Student: The target is an OmpR/PhoB-type domain-containing protein from unclassified Chloroflexota.

Target sequence: MSGAAPPGPPSVNESDMIRAGDLLIDRERYLVTVHGRPVRLTFMEFNALWYIVEQSGRVVTYDALAQALWGKPVPHARRRLAVIISRIRSKLGEAADIIDTVTRVGYRLAPLLAD

Starting binder: MTKREAFLRLMNRSDAIHERLWELKERLRRKDPEASRRVARLADELERRNYDYILARAEAGPDNLSSELIERFRRFLNDMVRRVEELERQ

Backbone model:
């Protein structure tokens, strides 16, 4: 069922689950909670959040995130990413600061939550 | 095709439709704001149905979602494509 204890940094290898502070992400079910409250993410929003959190604080560049989400060039990619991140933040509510913007570079899991 | 692969294909299709709606909404934003808002409402509907489907799958167990629910969502996506195409022709 579970391998390593989850009190430390996120571990993706043991259950397809990541815990980052109050954030709990279930990759198998594509569900997210914050303080036990469900966060209603679409499939694309979930994947964006997962990809960012999975990097454990490393900056995910705009190009890397766009490649992860679309797999091909799309028009206005950076603006579309900004819309997606804004929607995720709105749905996270008071936990919106879990996603940190690194201006002109990309996004990352907030440093205090990163491994 | 595995049930996980089928789920991912359906979700990827849902995302592609959503991207078409987003593009259309942005194209209309200044030229026809009322039409842009109608497109935004369709995008909101798709988002709600996308999440509801994910939740239903999670509650049933990832491999246990009924064929009826899967087909209902597929039909919804087909309908959404038709509605997007109609809006694109206006």
């Amino acid at each position: 069922m579970s391998g390593a204890a989850p009190p430390g940094p996120p571990s993706v290898n043991e259950s397809d689950m990541i815990r980052a502070g109050d954030l709990l992400i279930d990759r198998e079910r594509y569900l997210v909670t914050v303080h036990g409250r469900p966060v209603r993410l679409t499939f694309m929003e979930f994947n964006a959040l997962w990809y960012i959190v999975e990097q454990s604080g490393r900056v995910v560049t705009y190009d890397a995130l766009a490649q992860a989400l679309w797999g091909k060039p799309v028009p206005h990619a950076r603006r579309r990413l900004a819309v997606i991140i804004s929607r995720i933040r709105s749905k996270l509510g008071e936990a919106a600061d879990i996603i940190d913007t690194v201006t002109r570079v990309g996004y990352r899991l907030a440093p205090l939550l990163a491994d | 095709m595995t049930k996980r692969e089928a789920f991912l294909r359906l979700m990827n299709r849902s995302d592609a439709i959503h991207e078409r709606l987003w593009e259309l909404k942005e194209r209309l934003r200044r030229k026809d704001p009322e039409a842009s808002r109608r497109v935004a409402r369709l995008a909101d509907e798709l988002e709600r149905r996308n999440y509801d489907y994910i939740l239903a799958r999670a509650e049933a167990g990832p491999d246990n979602l009924s064929s009826e629910l899967i087909e209902r969502f597929r039909r919804f996506l087909n309908d959404m494509v038709r509605r997007v195409e109609e809006l694109e022709r206006q």

Tutor: All structures and binding effects here are computed predictions, with no experimental measurements behind them.

Student: Give me a call on the binder edits Asp15Tyr and Arg57His: keep, cut, or indifferent?

Tutor: Cut; predicted binding worsens sharply. Asp15, in the first helix, lies against target Phe43 and Met44. Tyrosine keeps those contacts and reaches target Leu69, while His57, in the second helix, only grazes the target, as arginine did. Binder Leu8 loses target Phe43, so the ring may be displacing its helix. The starting design remains the reference.

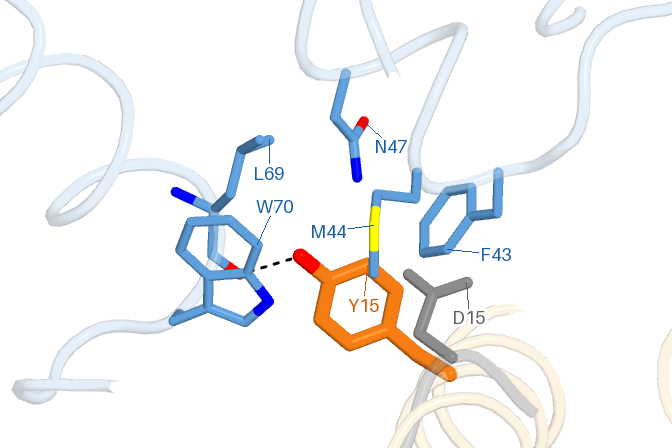
Asp15Tyr near target Phe43, Met44 and Leu69, with the old side chain gray, the new one orange and target residues blue. The close-ups each come from a single predicted structure, whose polar contacts are dashed; the description keeps to bonds found in a majority of the models.

Student: Do Met11Tyr and Pro62Lys leave the binder's affinity intact?

Tutor: No, predicted affinity drops steeply. Met11 rests on target Phe43, and tyrosine adds target Tyr30. In the binder's loop, Lys62 barely reaches target Glu28, which proline lay against. A rigid ring may fit worse than flexible methionine, or the loop may need proline's stiffness.

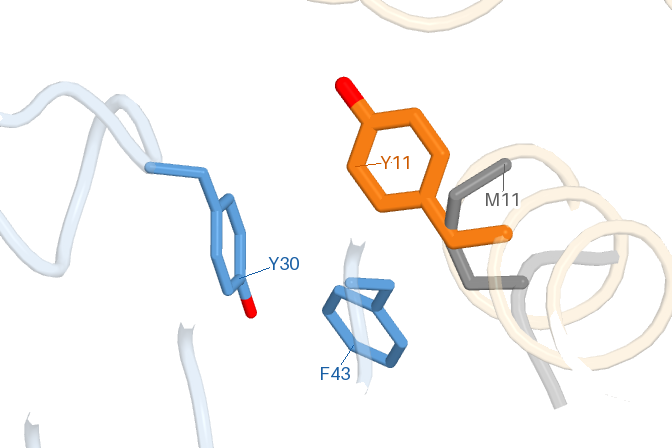
Met11Tyr beside target Tyr30 and Phe43.

Student: How would Glu19Asp and Ile54Ala change engagement with the target?

Tutor: They greatly weaken it in the model. The shorter Asp19 keeps the salt bridge to target Arg80 but loses target Trp70. Ile54 sits against target Tyr30 and Phe43, a space alanine cannot fill. Both edits remove nonpolar contact, a plausible cost.

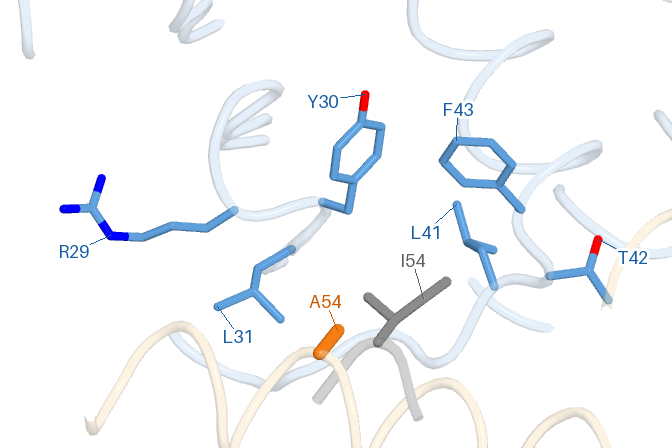
Ile54Ala near target Tyr30, Leu31 and Phe43.

Student: What happens to binding if we go with Glu19Lys and Pro62Ser?

Tutor: It is predicted to get weaker. Lys19 puts a positive charge beside target Arg80, replacing a salt bridge with likely repulsion, and loses target Trp70. Ser62 also retains little of proline's contact with target Glu28, so either edit could contribute.

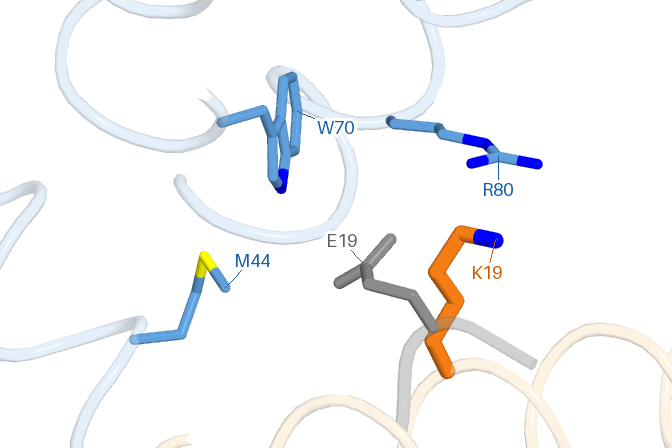
Glu19Lys near target Met44, Trp70 and Arg80.

Student: Keep, cut, or indifferent on Phe7Leu with Arg57Tyr?

Tutor: Cut; computed binding is much worse. Binder Phe7 lies against target Tyr30, whereas leucine finds no stable partner. Tyr57 now touches Tyr30 instead, but a ring supplied from the second helix apparently does not make up for the change.

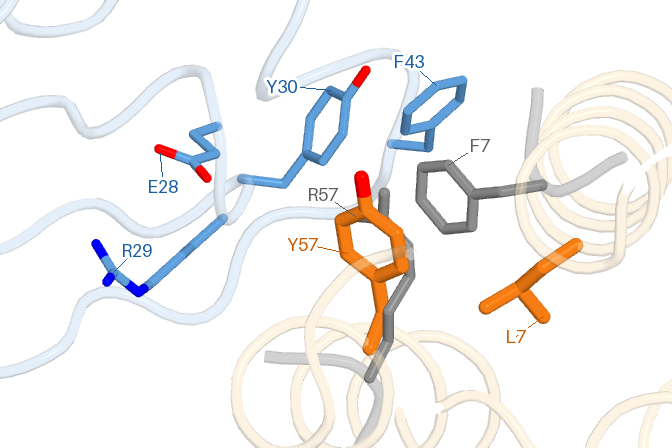
Arg57Tyr and Phe7Leu around target Tyr30 and Phe43.

Student: Does affinity survive Glu26Phe and Ala58Gln?

Tutor: No, predicted affinity falls a long way. Phe26 gives up glutamate's salt bridge to target Arg79 and finds nothing lasting in return. Gln58 touches target Arg29 and Leu31, as alanine did, but may be too large for that spot.

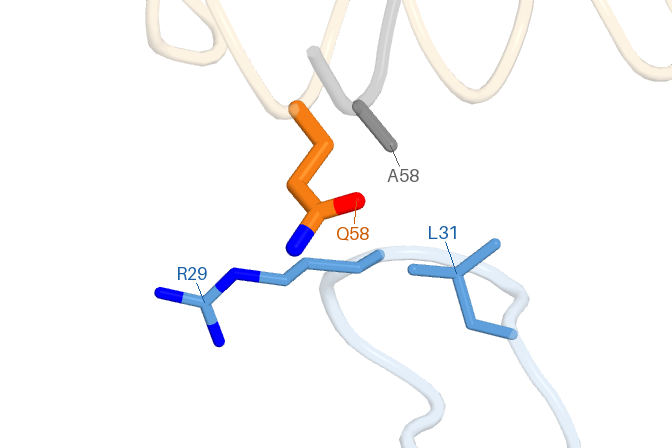
Ala58Gln against target Arg29 and Leu31.

Student: How would Arg4Val, Asp15Tyr and Trp22Met change engagement?

Tutor: They weaken it drastically in the prediction, leaving no reliable bound arrangement. In the reference, Arg4 hydrogen-bonds to target Tyr30, Asp15 meets target Phe43 and Met44, and Trp22 leans on target Arg80. Tyr15 again appears in a setback, though never alone.

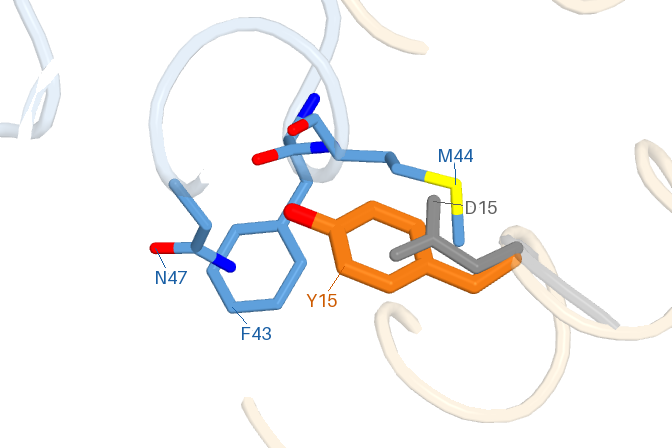
Asp15Tyr, laid onto the earlier design's pose, near target Phe43, Met44 and Asn47.

Student: What happens if we go with Asp52Glu and Tyr53Leu?

Tutor: Predicted binding improves, and this becomes the reference. Neither second-helix position holds a steady target contact, before or after. Glutamate and leucine both favor helices, so the benefit may be indirect. Binder Trp22 gains target Arg87, and binder Arg57 settles against target Tyr30.

Hydrogen bonds from binder Arg4 to target Tyr30 and from binder Asn50 to target Phe43's backbone disappear. They also vanished in several earlier steps, but their loss is evidently tolerable.

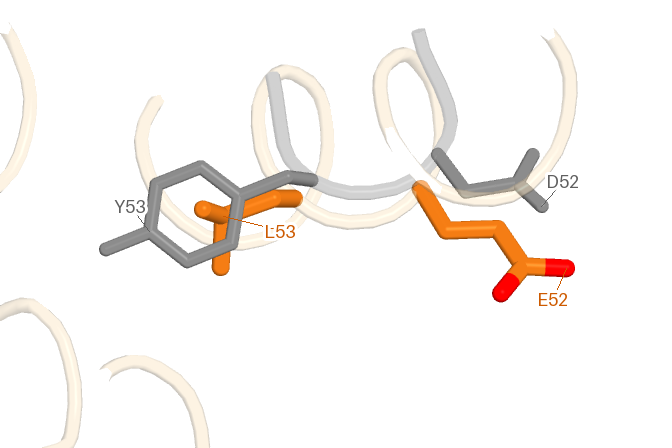
Asp52Glu and Tyr53Leu, with no target residue close enough to draw.

Student: Your call on Asp44Glu and Leu87Glu?

Tutor: Cut; modelled binding worsens. Neither binder position, in the second and third helices respectively, touches the target steadily with either side chain. Elsewhere, binder Glu47 loses its salt bridge to target Lys91 and binder Trp22 loses target Arg87, though other contacts form. The cause is unclear.

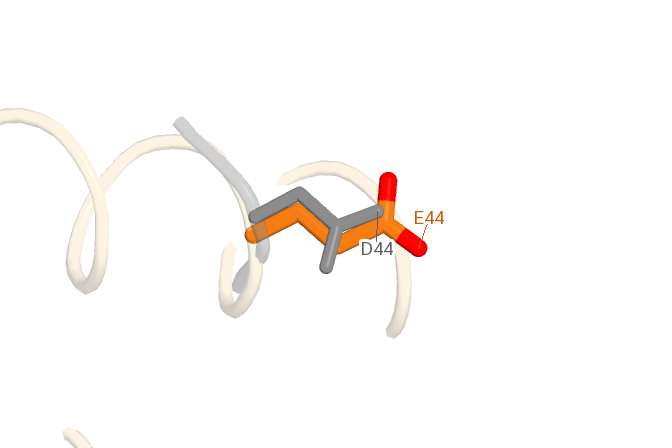
Asp44Glu, with no target residue close enough to draw.

Student: Do Trp22Leu, Asn50Ala and Glu85Ala leave affinity intact?

Tutor: Predicted affinity actually increases, so these are carried into the reference. Trp22 touched target Val83 and Arg87; the smaller leucine keeps only Arg87. Asn50 merely brushed target Thr42 and Phe43, and neither new alanine has a stable target partner.

Binder Asp44 and Glu47 gain salt bridges to target Arg40, and Glu47 no longer sits close to target Glu45. Smaller side chains may let the charges pair better, but no single edit can take the credit.

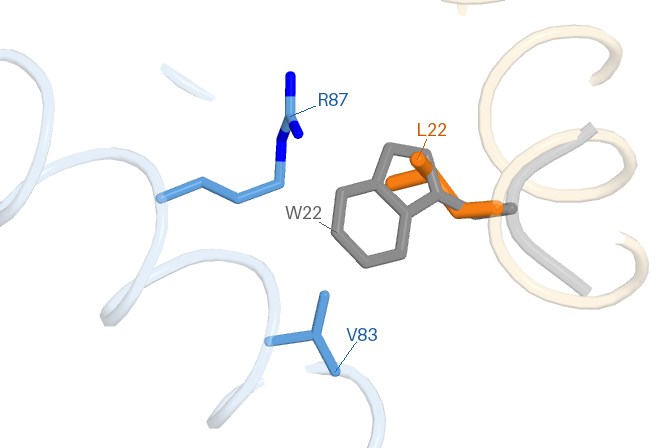
Trp22Leu beside target Val83 and Arg87.

Student: How would Leu8Phe and Ala58Trp change engagement?

Tutor: Predicted engagement becomes much weaker. Phe8 still meets target Phe43 and Trp58 still meets target Arg29, so the added bulk brings no new partners. Binder Phe7 loses target Tyr30 and binder Glu47 loses target Arg40, as though the larger residues push the binder out of place.

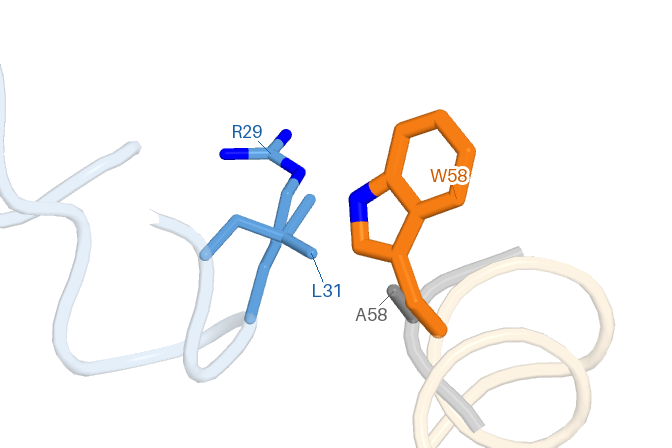
Ala58Trp near target Arg29 and Leu31.

Student: What happens with Asp15Phe and Glu47Gln?

Tutor: Predicted binding gets far weaker, with no dependable placement on the target. In the reference, Asp15 hydrogen-bonds to target Met44's backbone, which a phenylalanine side chain cannot do. Glu47 rests on target Thr42 and forms salt bridges with target Arg40, Arg87 and Lys91. Glutamine has similar size but lacks the charge that suits this basic patch.

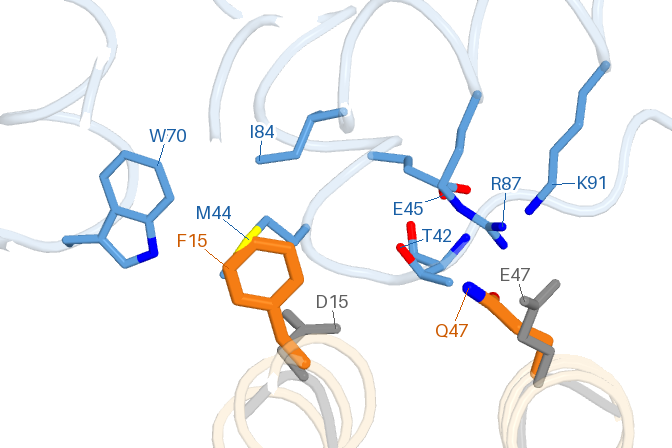
Glu47Gln and Asp15Phe, laid onto the earlier design's pose, near target Thr42, Met44, Arg87 and Lys91.

Student: Keep, cut, or indifferent on Glu19Arg, Tyr51Gln and Ala58Tyr?

Tutor: Cut; predicted binding deteriorates badly, and no trustworthy complex emerges. Glu19 had touched target Met44, hydrogen-bonded to target Trp70 and paired with target Arg80, which arginine would probably repel. Glutamine removes the Tyr51 ring that covered target Leu31 and Arg40, while Tyr58 may crowd target Arg29.

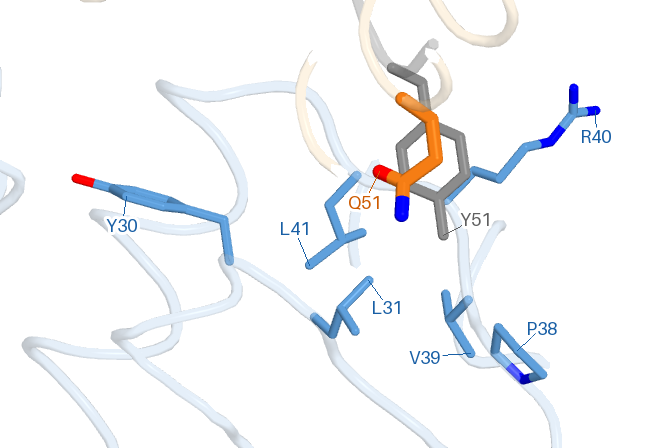
Tyr51Gln near target Leu31, Pro38 and Arg40.

Student: Is affinity intact after Ala50Ser and Leu87Glu?

Tutor: Yes, predicted affinity is about the same, and the reference stays. Neither binder position has a steady target contact before or after. Binder Glu47 loses its salt bridge to target Arg40, so that pairing seems dispensable. Leu87Glu passing here casts suspicion on its earlier companion, Asp44Glu, although the reference has since changed.

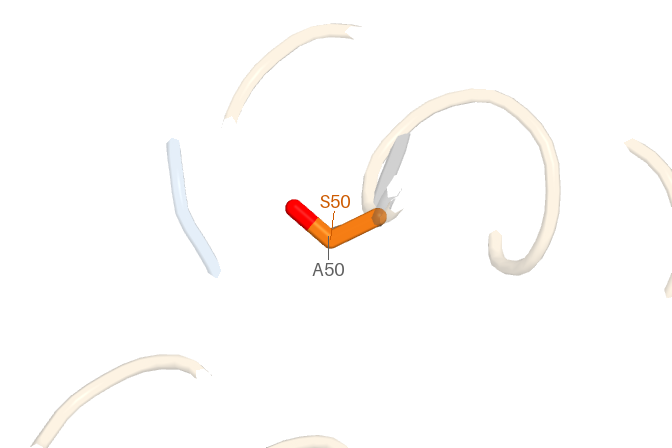
Ala50Ser, with no target residue close enough to draw.

Student: How would Phe7Gly and Leu22Phe change engagement?

Tutor: They are expected to weaken it severely. Glycine removes the ring against target Tyr30 and may loosen the first helix. Phe22 contacts target Arg80 and Val83 instead of Arg87. Binder Leu8 also loses target Phe43, and the salt bridges to target Arg40 break, suggesting a shift across the interface.

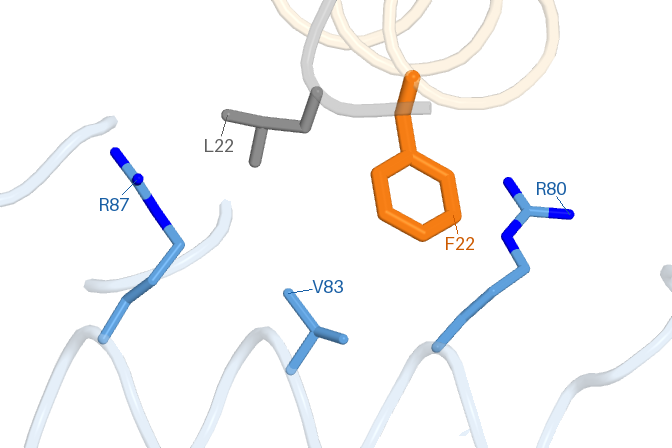
Leu22Phe among target Arg80, Val83 and Arg87.

Student: What happens if we go with Glu23Asp, Glu47Arg and Tyr51Phe?

Tutor: Computed binding gets much weaker. Position 23 has no steady target partner either way, and Phe51 keeps tyrosine's contacts with target Leu31 and Arg40. Arg47 forfeits glutamate's salt bridges and only skims target Arg40 and Lys91. That charge reversal is the likeliest cause, though it is not isolated.

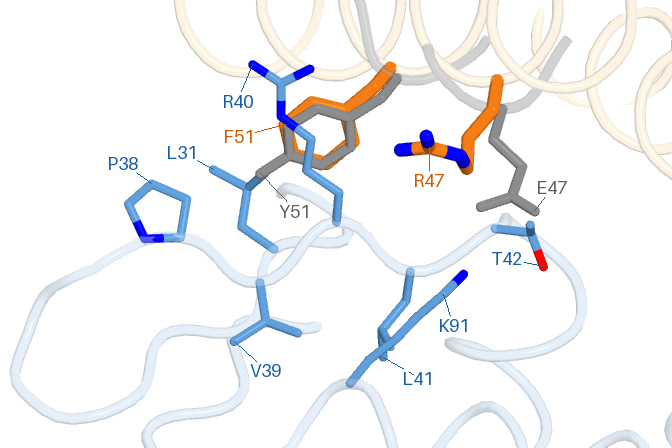
Tyr51Phe and Glu47Arg near target Leu31, Arg40, Thr42 and Lys91.

Student: Give me a call on Asn12Trp, Asp15Tyr and Glu47Tyr.

Tutor: Cut; predicted binding is far worse, without a convincing bound structure. Asn12 only grazed target Phe43. The tyrosines replace Asp15, with its hydrogen bond to target Met44's backbone, and Glu47, with its salt bridges. Large neutral rings seem poor substitutes for those acids.

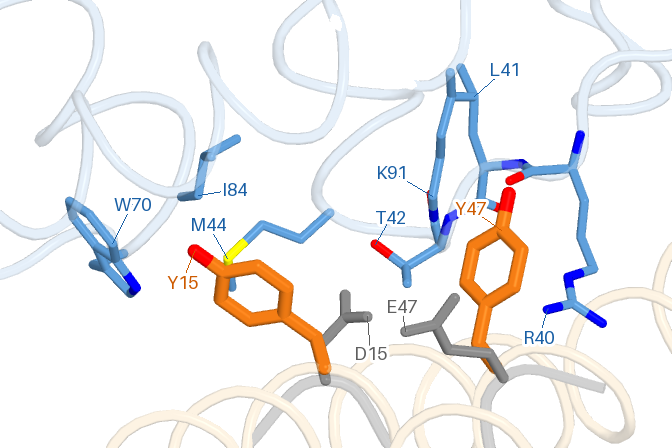
Asp15Tyr and Glu47Tyr, laid onto the earlier design's pose, near target Arg40, Met44, Trp70 and Lys91.

Student: Which design comes out best overall?

Tutor: The one carrying Asp52Glu, Tyr53Leu, Trp22Leu, Asn50Ala and Glu85Ala. It is predicted to bind far better than the start, with a confidently modelled interface.

Final binder: MTKREAFLRLMNRSDAIHERLLELKERLRRKDPEASRRVARLADELERRAYELILARAEAGPDNLSSELIERFRRFLNDMVRRVAELERQ

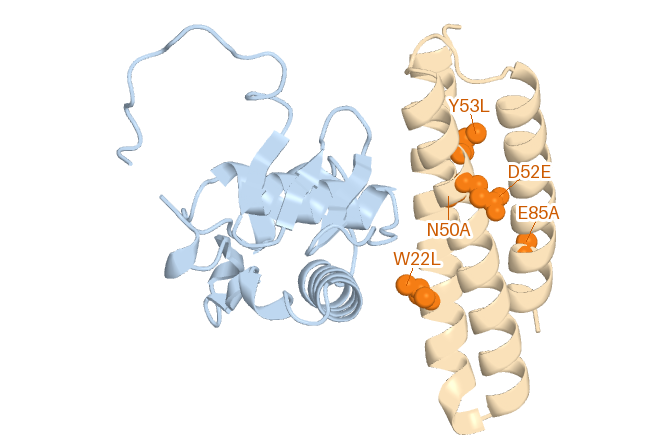
The whole final complex, with the target pale blue, the binder pale orange and side chains that differ from the start as orange spheres.

Student: So what does this target want from a binder?

Tutor: The predictions favor acids at three binder positions: Glu47 facing target Arg40, Arg87 and Lys91; Glu19 reaching target Trp70 and Arg80; and the compact Asp15 at target Met44's backbone. Binder Asp44 adds a pairing with target Arg40.

They also favor well-fitted nonpolar contact: binder Phe7 and Ile54 on target Tyr30, binder Leu8 and Met11 on target Phe43, and a ring at binder position 51 over target Leu31 and Arg40. Leucine at binder position 22 suits target Arg87, and a small Ala58 suits target Arg29.

They disfavor removing or reversing the charge at binder positions 19 and 47, putting rings at 15, enlarging 58, and shrinking 7 or 54. Because edits always came in groups, each preference is an inference. The predicted gains came from keeping those anchors while trimming position 22 and placing helix-friendly residues outside the main contacts.